Mutations in a minibinder designed against the anthranilate 1,2-dioxygenase small subunit

The binder covered a surface of the bacterial anthranilate 1,2-dioxygenase small subunit where a strand, a helix and several loops met, presenting a mixture of charged, aromatic and aliphatic side chains.

Target sequence: MITDTANEIRAIDDLLGRYSRVLDDQDWEQWPDLFAQECSYTVHTLDNIQRDLPLAYMYDDNRARVLDRIKFITEVWAGTIEPYRTRHVTQRTEAASLDGARWTIRSNFQVSFTENDSLSGLLATGYYEDVVELTTDGARFTSRAVRLDSMPARYLVYPL

Starting sequence of the 64-residue binder: MDKEKKRVLKFAKKQLKIVKKYFGASPDVPPEIYIYPGSDGNTYTVQIVINDQIFDWRFNVKDN

This is the structural model for those sequences.
Amino acid sequence: MITDTANEIRAIDDLLGRYSRVLDDQDWEQWPDLFAQECSYTVHTLDNIQRDLPLAYMYDDNRARVLDRIKFITEVWAGTIEPYRTRHVTQRTEAASLDGARWTIRSNFQVSFTENDSLSGLLATGYYEDVVELTTDGARFTSRAVRLDSMPARYLVYPL
Amino acid sequence: MDKEKKRVLKFAKKQLKIVKKYFGASPDVPPEIYIYPGSDGNTYTVQIVINDQIFDWRFNVKDN
């Protein structure tokens, strides 16, 4: 029985806010904790999806791949790339319950970036298509699909 | 190079050809291919850096 939709929405919004904070603070080891045991994280441009092109900017189709992404950031790409700070601005635009414990969520986003002491610029715009599970411990993603409006302003190392 | 790594390299070179076809333009900098074994023991990650972008693939040893 769903007895309080406001509580479910609050848990979802807490997850969405934590996601942005974890990434913008570069708390990389906390990023996989936002995901359920069965999970995926993918990044495509909308154009590639619409044209059925086999190009993903990130393609983590299970939890092992989500964990490996942190290793790519901290061990493989660290010291090789110019680091950048991000700032997420997001707004949930849709939430629908599938069965009380699972929800589909759609959110718009804009992510800016700053390299060293340069002026800040727009890295990417688009929307998220999410499936979220709710437990007594709160909300976690079972999937996050990032749909980019266009190619990002620079190559992506950090998740969006 | 063992047989498994040769298969992953062949897969990666095929993906590079596909990426070049869809971008259409020659890159100003030569593309780079990176291949990493997955922590699950059954997959590899293939990353290709081309035209200031990184693209990402999963290669499953059992499926290929």

All structures and effects on binding were computed, not measured, with each outcome reflecting how a predictive model judged the interface. Every variant was built on the current lead and compared with it, and a mutation was carried forward only where stated.

The first variant carried G38→H, in a binder loop where the glycine only grazed target D68. It ranked far lower than the starting design, and no reliable binding pose emerged. The loop may have lacked room for a ring as bulky as that of histidine.

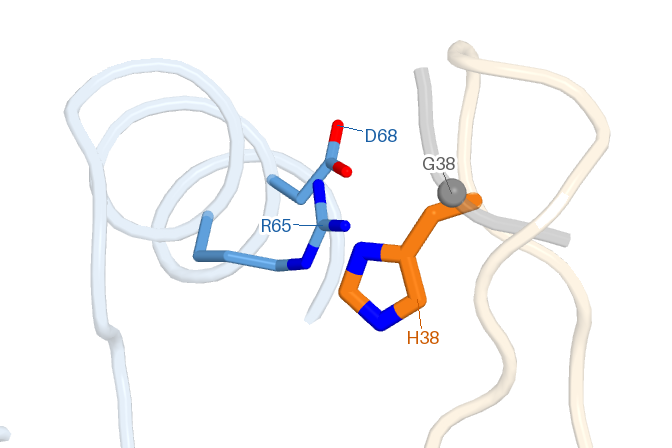
Binder G38→H near target R65 and D68, with the old side chain in gray, the new one in orange and target residues in blue. These views use one predicted model apiece and draw its polar contacts as dashes; the text goes by what most predictions agree on, which may be fewer bonds.

T43→S removed a methyl group from a residue in the binder's second strand that had no stable contact with the target. The variant came out ahead in the prediction and became the current lead. Serine made no stable contact either, so the contacts did not explain the gain.

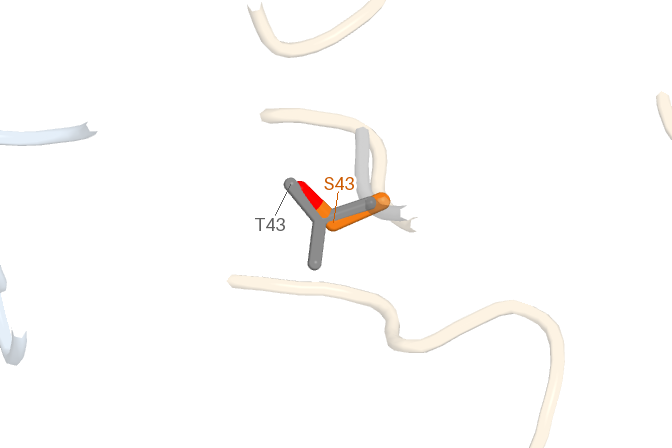
Binder T43→S, with no target residue near enough to be drawn.

Further along that strand, Q47→E put an acid in place of an amide that was hydrogen-bonded to target W77. The modelled interface deteriorated. Glutamate only brushed target F72 and W77, and binder V49 lost its packing against that tryptophan. A negative charge was probably costly to place in this aromatic patch.

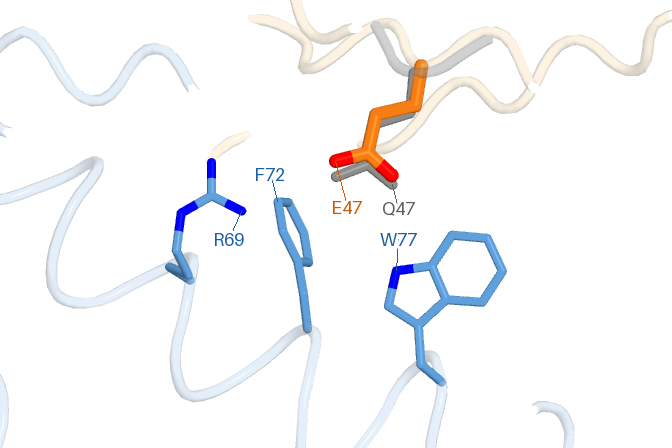
Binder Q47→E with target R69, F72 and W77.

D56→N neutralized a residue in the binder's third strand. The aspartate formed salt bridges with target R65 and R69, paired backbone to backbone with target A56, hydrogen-bonded to the backbone of target Y59 and packed against target M58, although it lay near the like charge of target D60. The mutation was expected to reduce affinity sharply. The binder could not be placed with confidence, suggesting that a similar shape was no substitute for a negative charge facing the arginines.

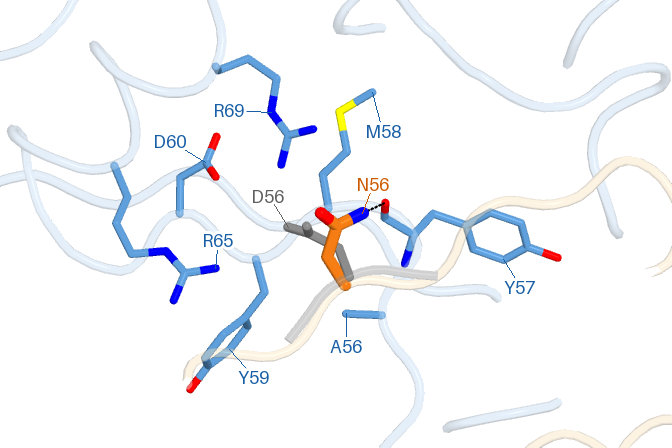
Binder D56→N with target A56 through D60, R65 and R69.

R58→Y replaced a third-strand arginine that lay against target D61 and R65 and formed a salt bridge with the former. This variant ranked lower. Tyrosine packed against target Y59, D61 and R65 but could not supply the salt bridge, which likely mattered more than the added packing.

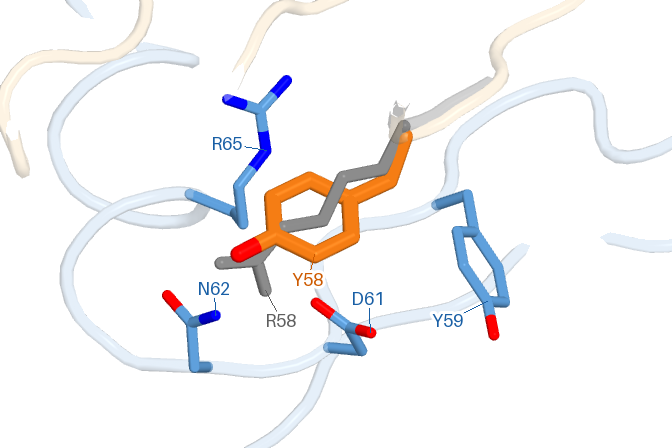
Binder R58→Y with target Y59, D61, N62 and R65.

At the adjacent binder position, W57→H shrank a side chain that rested on target L55 and hydrogen-bonded to the backbone of target P54. Binding was predicted to diminish. Histidine scarcely reached target P54, and binder D56 lost its salt bridge to target R65. The smaller, more polar ring was probably a poorer partner for the target's leucine.

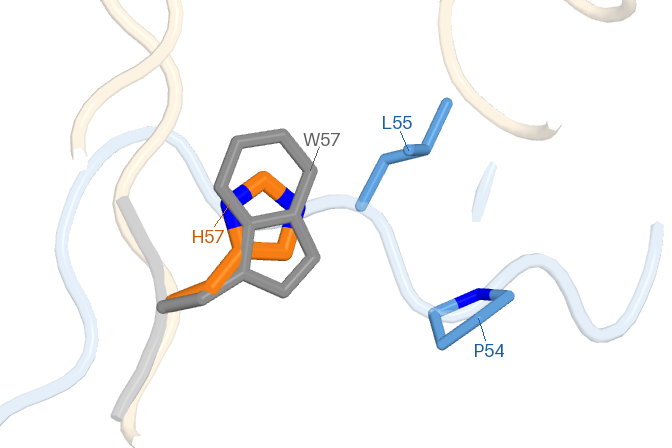
Binder W57→H beside target P54 and L55.

In the binder's helix, F23→L altered a residue packed against target M151. The prediction was essentially unchanged, and phenylalanine was retained. Leucine made only glancing contact with the methionine, implying that close packing there contributed little.

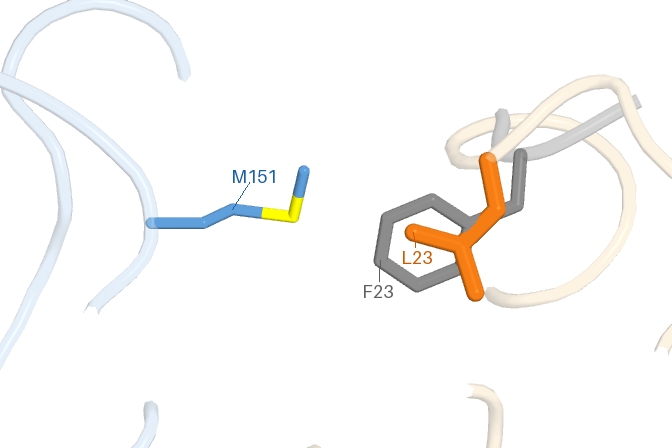
Binder F23→L beside target M151.

D56→M put a long, nonpolar side chain where aspartate bridged target R65 and R69. The variant fell far behind in the prediction and had no dependable pose. Methionine offered neither a charge for the arginines nor a good hydrogen-bond acceptor, which plausibly accounted for the loss.

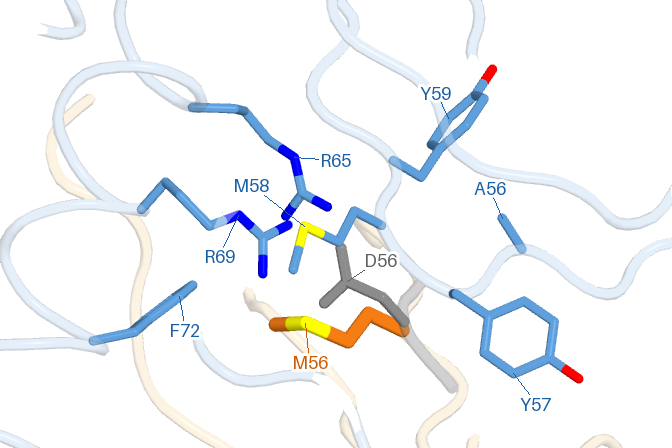
Binder D56→M overlaid on the earlier design's pose, with target A56 through Y59, R65, R69 and F72.

R58→K exchanged one basic residue for another at the binder position that paired with target D61 and touched target R65. The modelled interface improved, and the mutation joined T43→S in the current lead. Lysine preserved those contacts, including the salt bridge, and also packed against target Y59. Its slimmer tip may have fitted better while keeping the charge that tyrosine lacked.

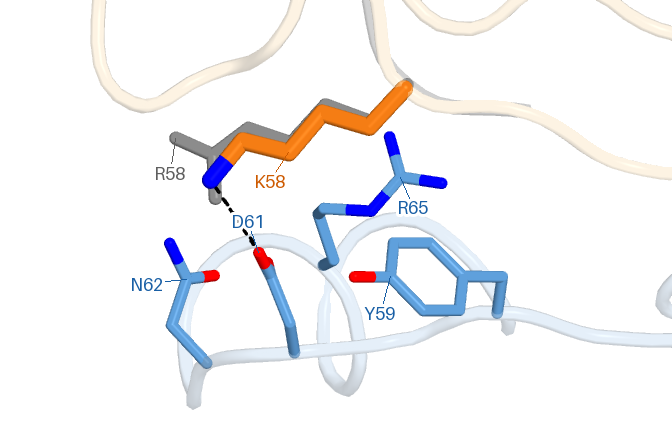
Binder R58→K with target Y59, D61, N62 and R65.

K5→E reversed a charge in the binder's helix, at a site with no persistent target contact. The variant ranked about level with the current lead and was not kept. Glutamate also stayed clear of the target, consistent with a position outside the interface.

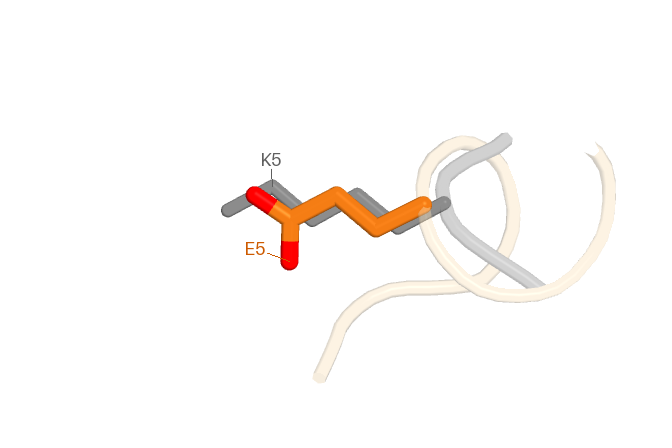
Binder K5→E, with no target residue close enough to appear.

D56→M was then made in the lead containing K58, again removing the aspartate that engaged target R65 and R69. As before, the predicted loss of binding was large and no trustworthy pose was found. The nearby lysine apparently did nothing to relieve the dependence on this acid.

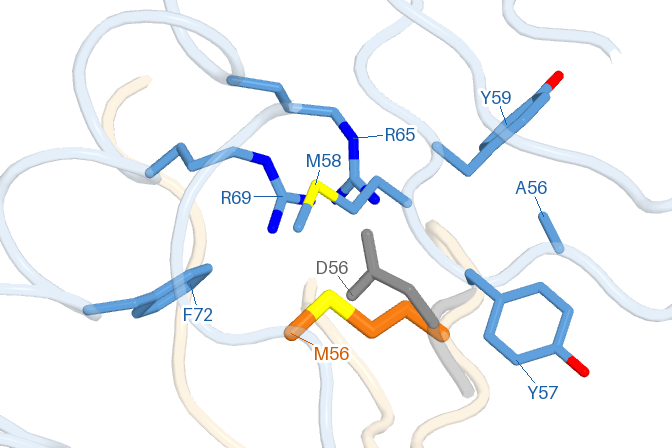
Binder D56→M in the K58 background, laid onto the earlier design's pose, with target A56 through Y59, R65, R69 and F72.

W57→M substituted a flexible chain for the tryptophan, which in this lead contacted target P54 and L55 and made a backbone hydrogen bond to target R65. Expected affinity stayed about the same, and the lead was unchanged. Methionine touched target L55 and R65 only lightly, but binder I18 and V19 now packed against that leucine. This nonpolar contact may have offset the loss of the ring and the hydrogen bonds.

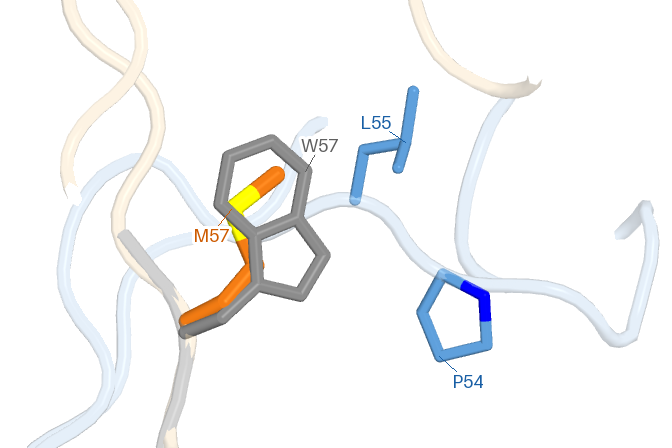
Binder W57→M beside target P54 and L55.

G38→A added a methyl group to the binder's loop glycine at the fringe of target D68. It came out even in the prediction and was not adopted. Alanine skimmed target R65 and D68, binder D40 gained a hydrogen bond to target N62, and binder D56 lost its salt bridge to target R65. Together with the histidine result, this suggested that the position had room only for a small residue.

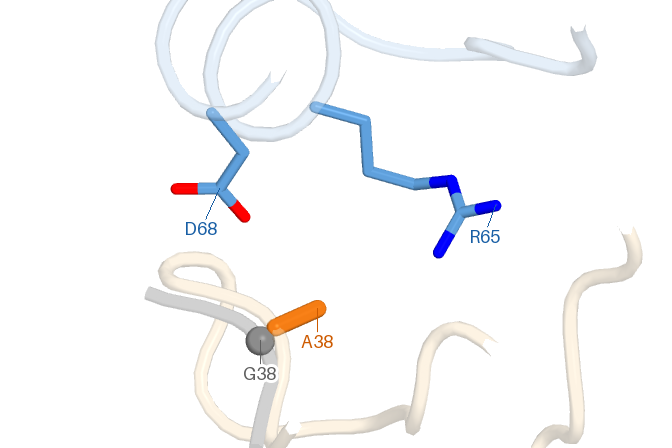
Binder G38→A near target R65 and D68.

In the same loop, S39→Y replaced a serine that hydrogen-bonded to target D68 through both backbone and side chain. The mutation was predicted to diminish binding. Tyrosine kept the backbone bond and packed against target A64 and L67, but the side-chain bond was gone. Its hydroxyl probably sat too far out to serve the aspartate as serine's had.

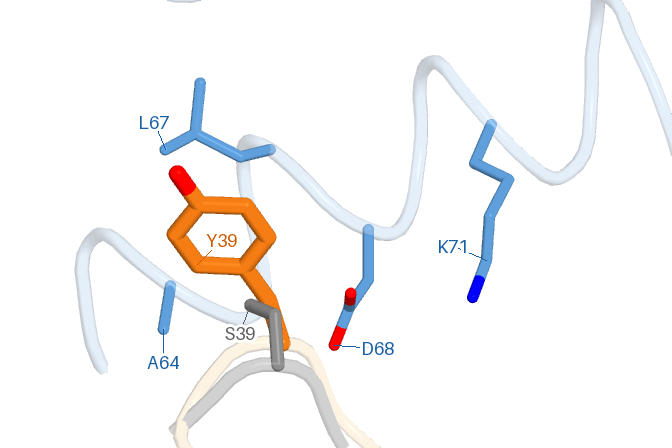
Binder S39→Y with target A64, L67, D68 and K71.

V49→K introduced a long, basic side chain into the binder's second strand, where valine packed against target W77 and Y155. It was expected to enhance affinity and was carried into the current lead. Lysine retained only the contact with target Y155, and binder Q53 stopped packing against target P152. The contacts gave no clear reason for the gain, although lysine's long chain can lie favorably along an aromatic ring.

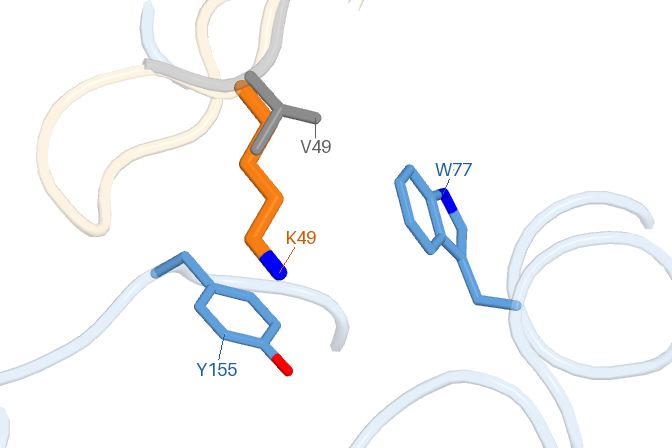
Binder V49→K with target W77 and Y155.

W57→Q placed a polar amide at the binder position that contacted target P54, L55 and R65. The modelled interface deteriorated. Glutamine instead hydrogen-bonded to the backbone of target A56, and binder D56 lost its salt bridge to target R65. New contacts from binder I18, D40 and S43 to target L55, N62 and R65, respectively, did not compensate. Since methionine was tolerated and histidine was not, the position appeared to prefer a nonpolar residue.

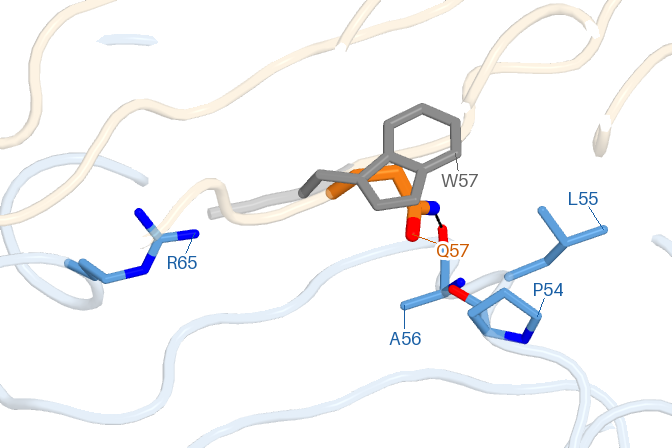
Binder W57→Q with target P54, L55, A56 and R65.

K49→A cut the lysine lying against target Y155 back to a methyl group. The variant came out behind in the prediction. Alanine had no lasting target contact, and a new hydrogen bond from binder Y22 to target D47 did not make up the difference. Reaching the target's tyrosine seemed to matter, though the roles of length and charge were not separated.

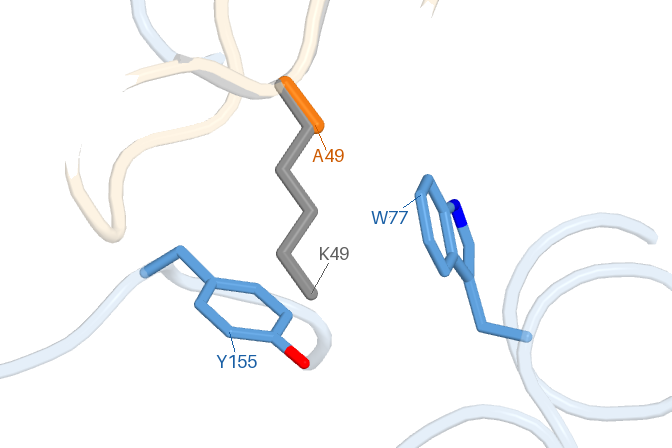
Binder K49→A with target W77 and Y155.

D56→Q swapped the aspartate paired with target R65 and R69 for a longer, neutral amide. It ranked far lower, and the binder's placement became uncertain. As with asparagine, the ability to form hydrogen bonds appeared insufficient without the charge.

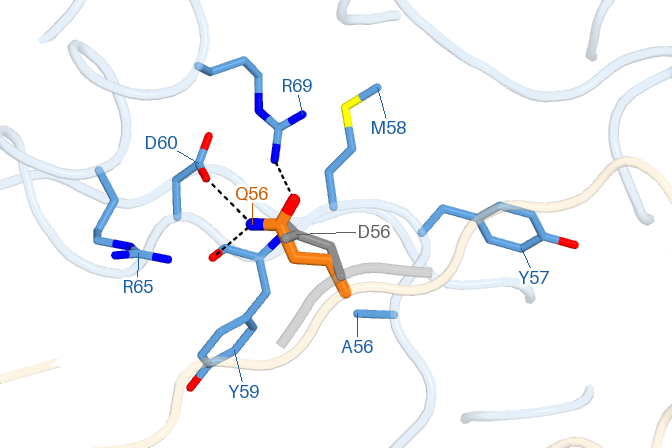
Binder D56→Q with target A56 through D60, R65 and R69.

I54→F enlarged a residue of the binder's third strand that packed against target W77 and Y155. Predicted binding held about steady, and isoleucine was kept. Phenylalanine contacted the same residues, while binder Q47 lost its hydrogen bond to target W77. Any benefit from the larger ring may have been cancelled by that loss.

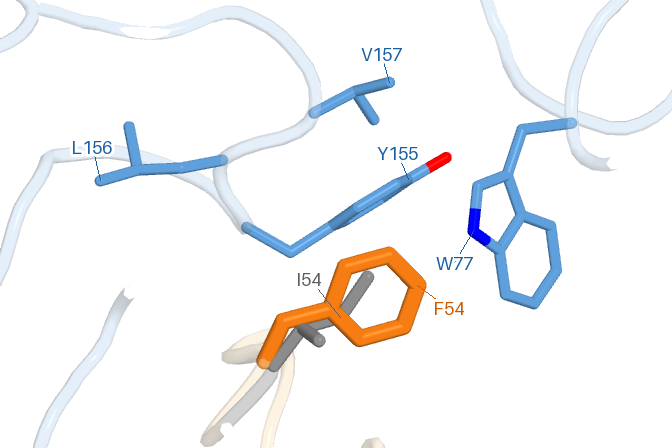
Binder I54→F with target W77, Y155, L156 and V157.

The best design overall combined T43→S, V49→K and R58→K. It ranked far higher than the starting design, and its interface was predicted with confidence.

Final sequence: MDKEKKRVLKFAKKQLKIVKKYFGASPDVPPEIYIYPGSDGNSYTVQIKINDQIFDWKFNVKDN

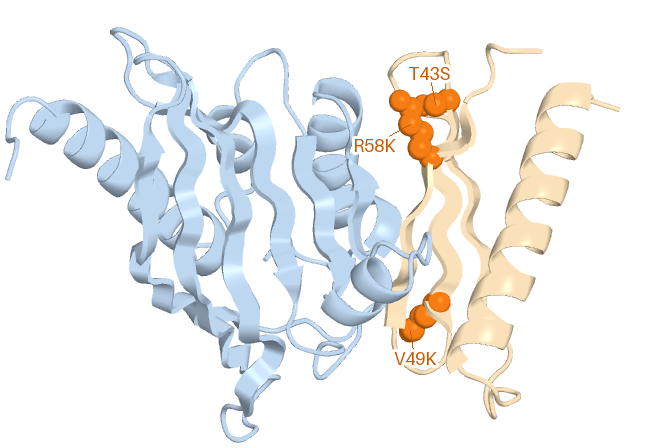
The final complex, with the target in pale blue, the binder in pale orange and the side chains introduced by T43→S, V49→K and R58→K as orange spheres.

Above all, the predictions favored aspartate at binder position 56, facing target R65 and R69, where every neutral replacement tried caused a large drop. Around it, they favored lysine at binder position 58 to pair with target D61, serine at 39 to hydrogen-bond with target D68, and a large nonpolar residue at 57 beside target L55. Near target W77 and Y155, the preferred binder residues were a neutral glutamine at 47, lysine at 49 and a hydrophobic side chain at 54. Serine at binder position 43 helped for no evident reason, while positions 5 and 23 tolerated the mutations tried. In the binder, the predictions argued against removing the charge at 56 or 58, adding bulky rings at 38 or 39, placing an acid at 47, truncating 49 to alanine, or putting smaller polar residues at 57.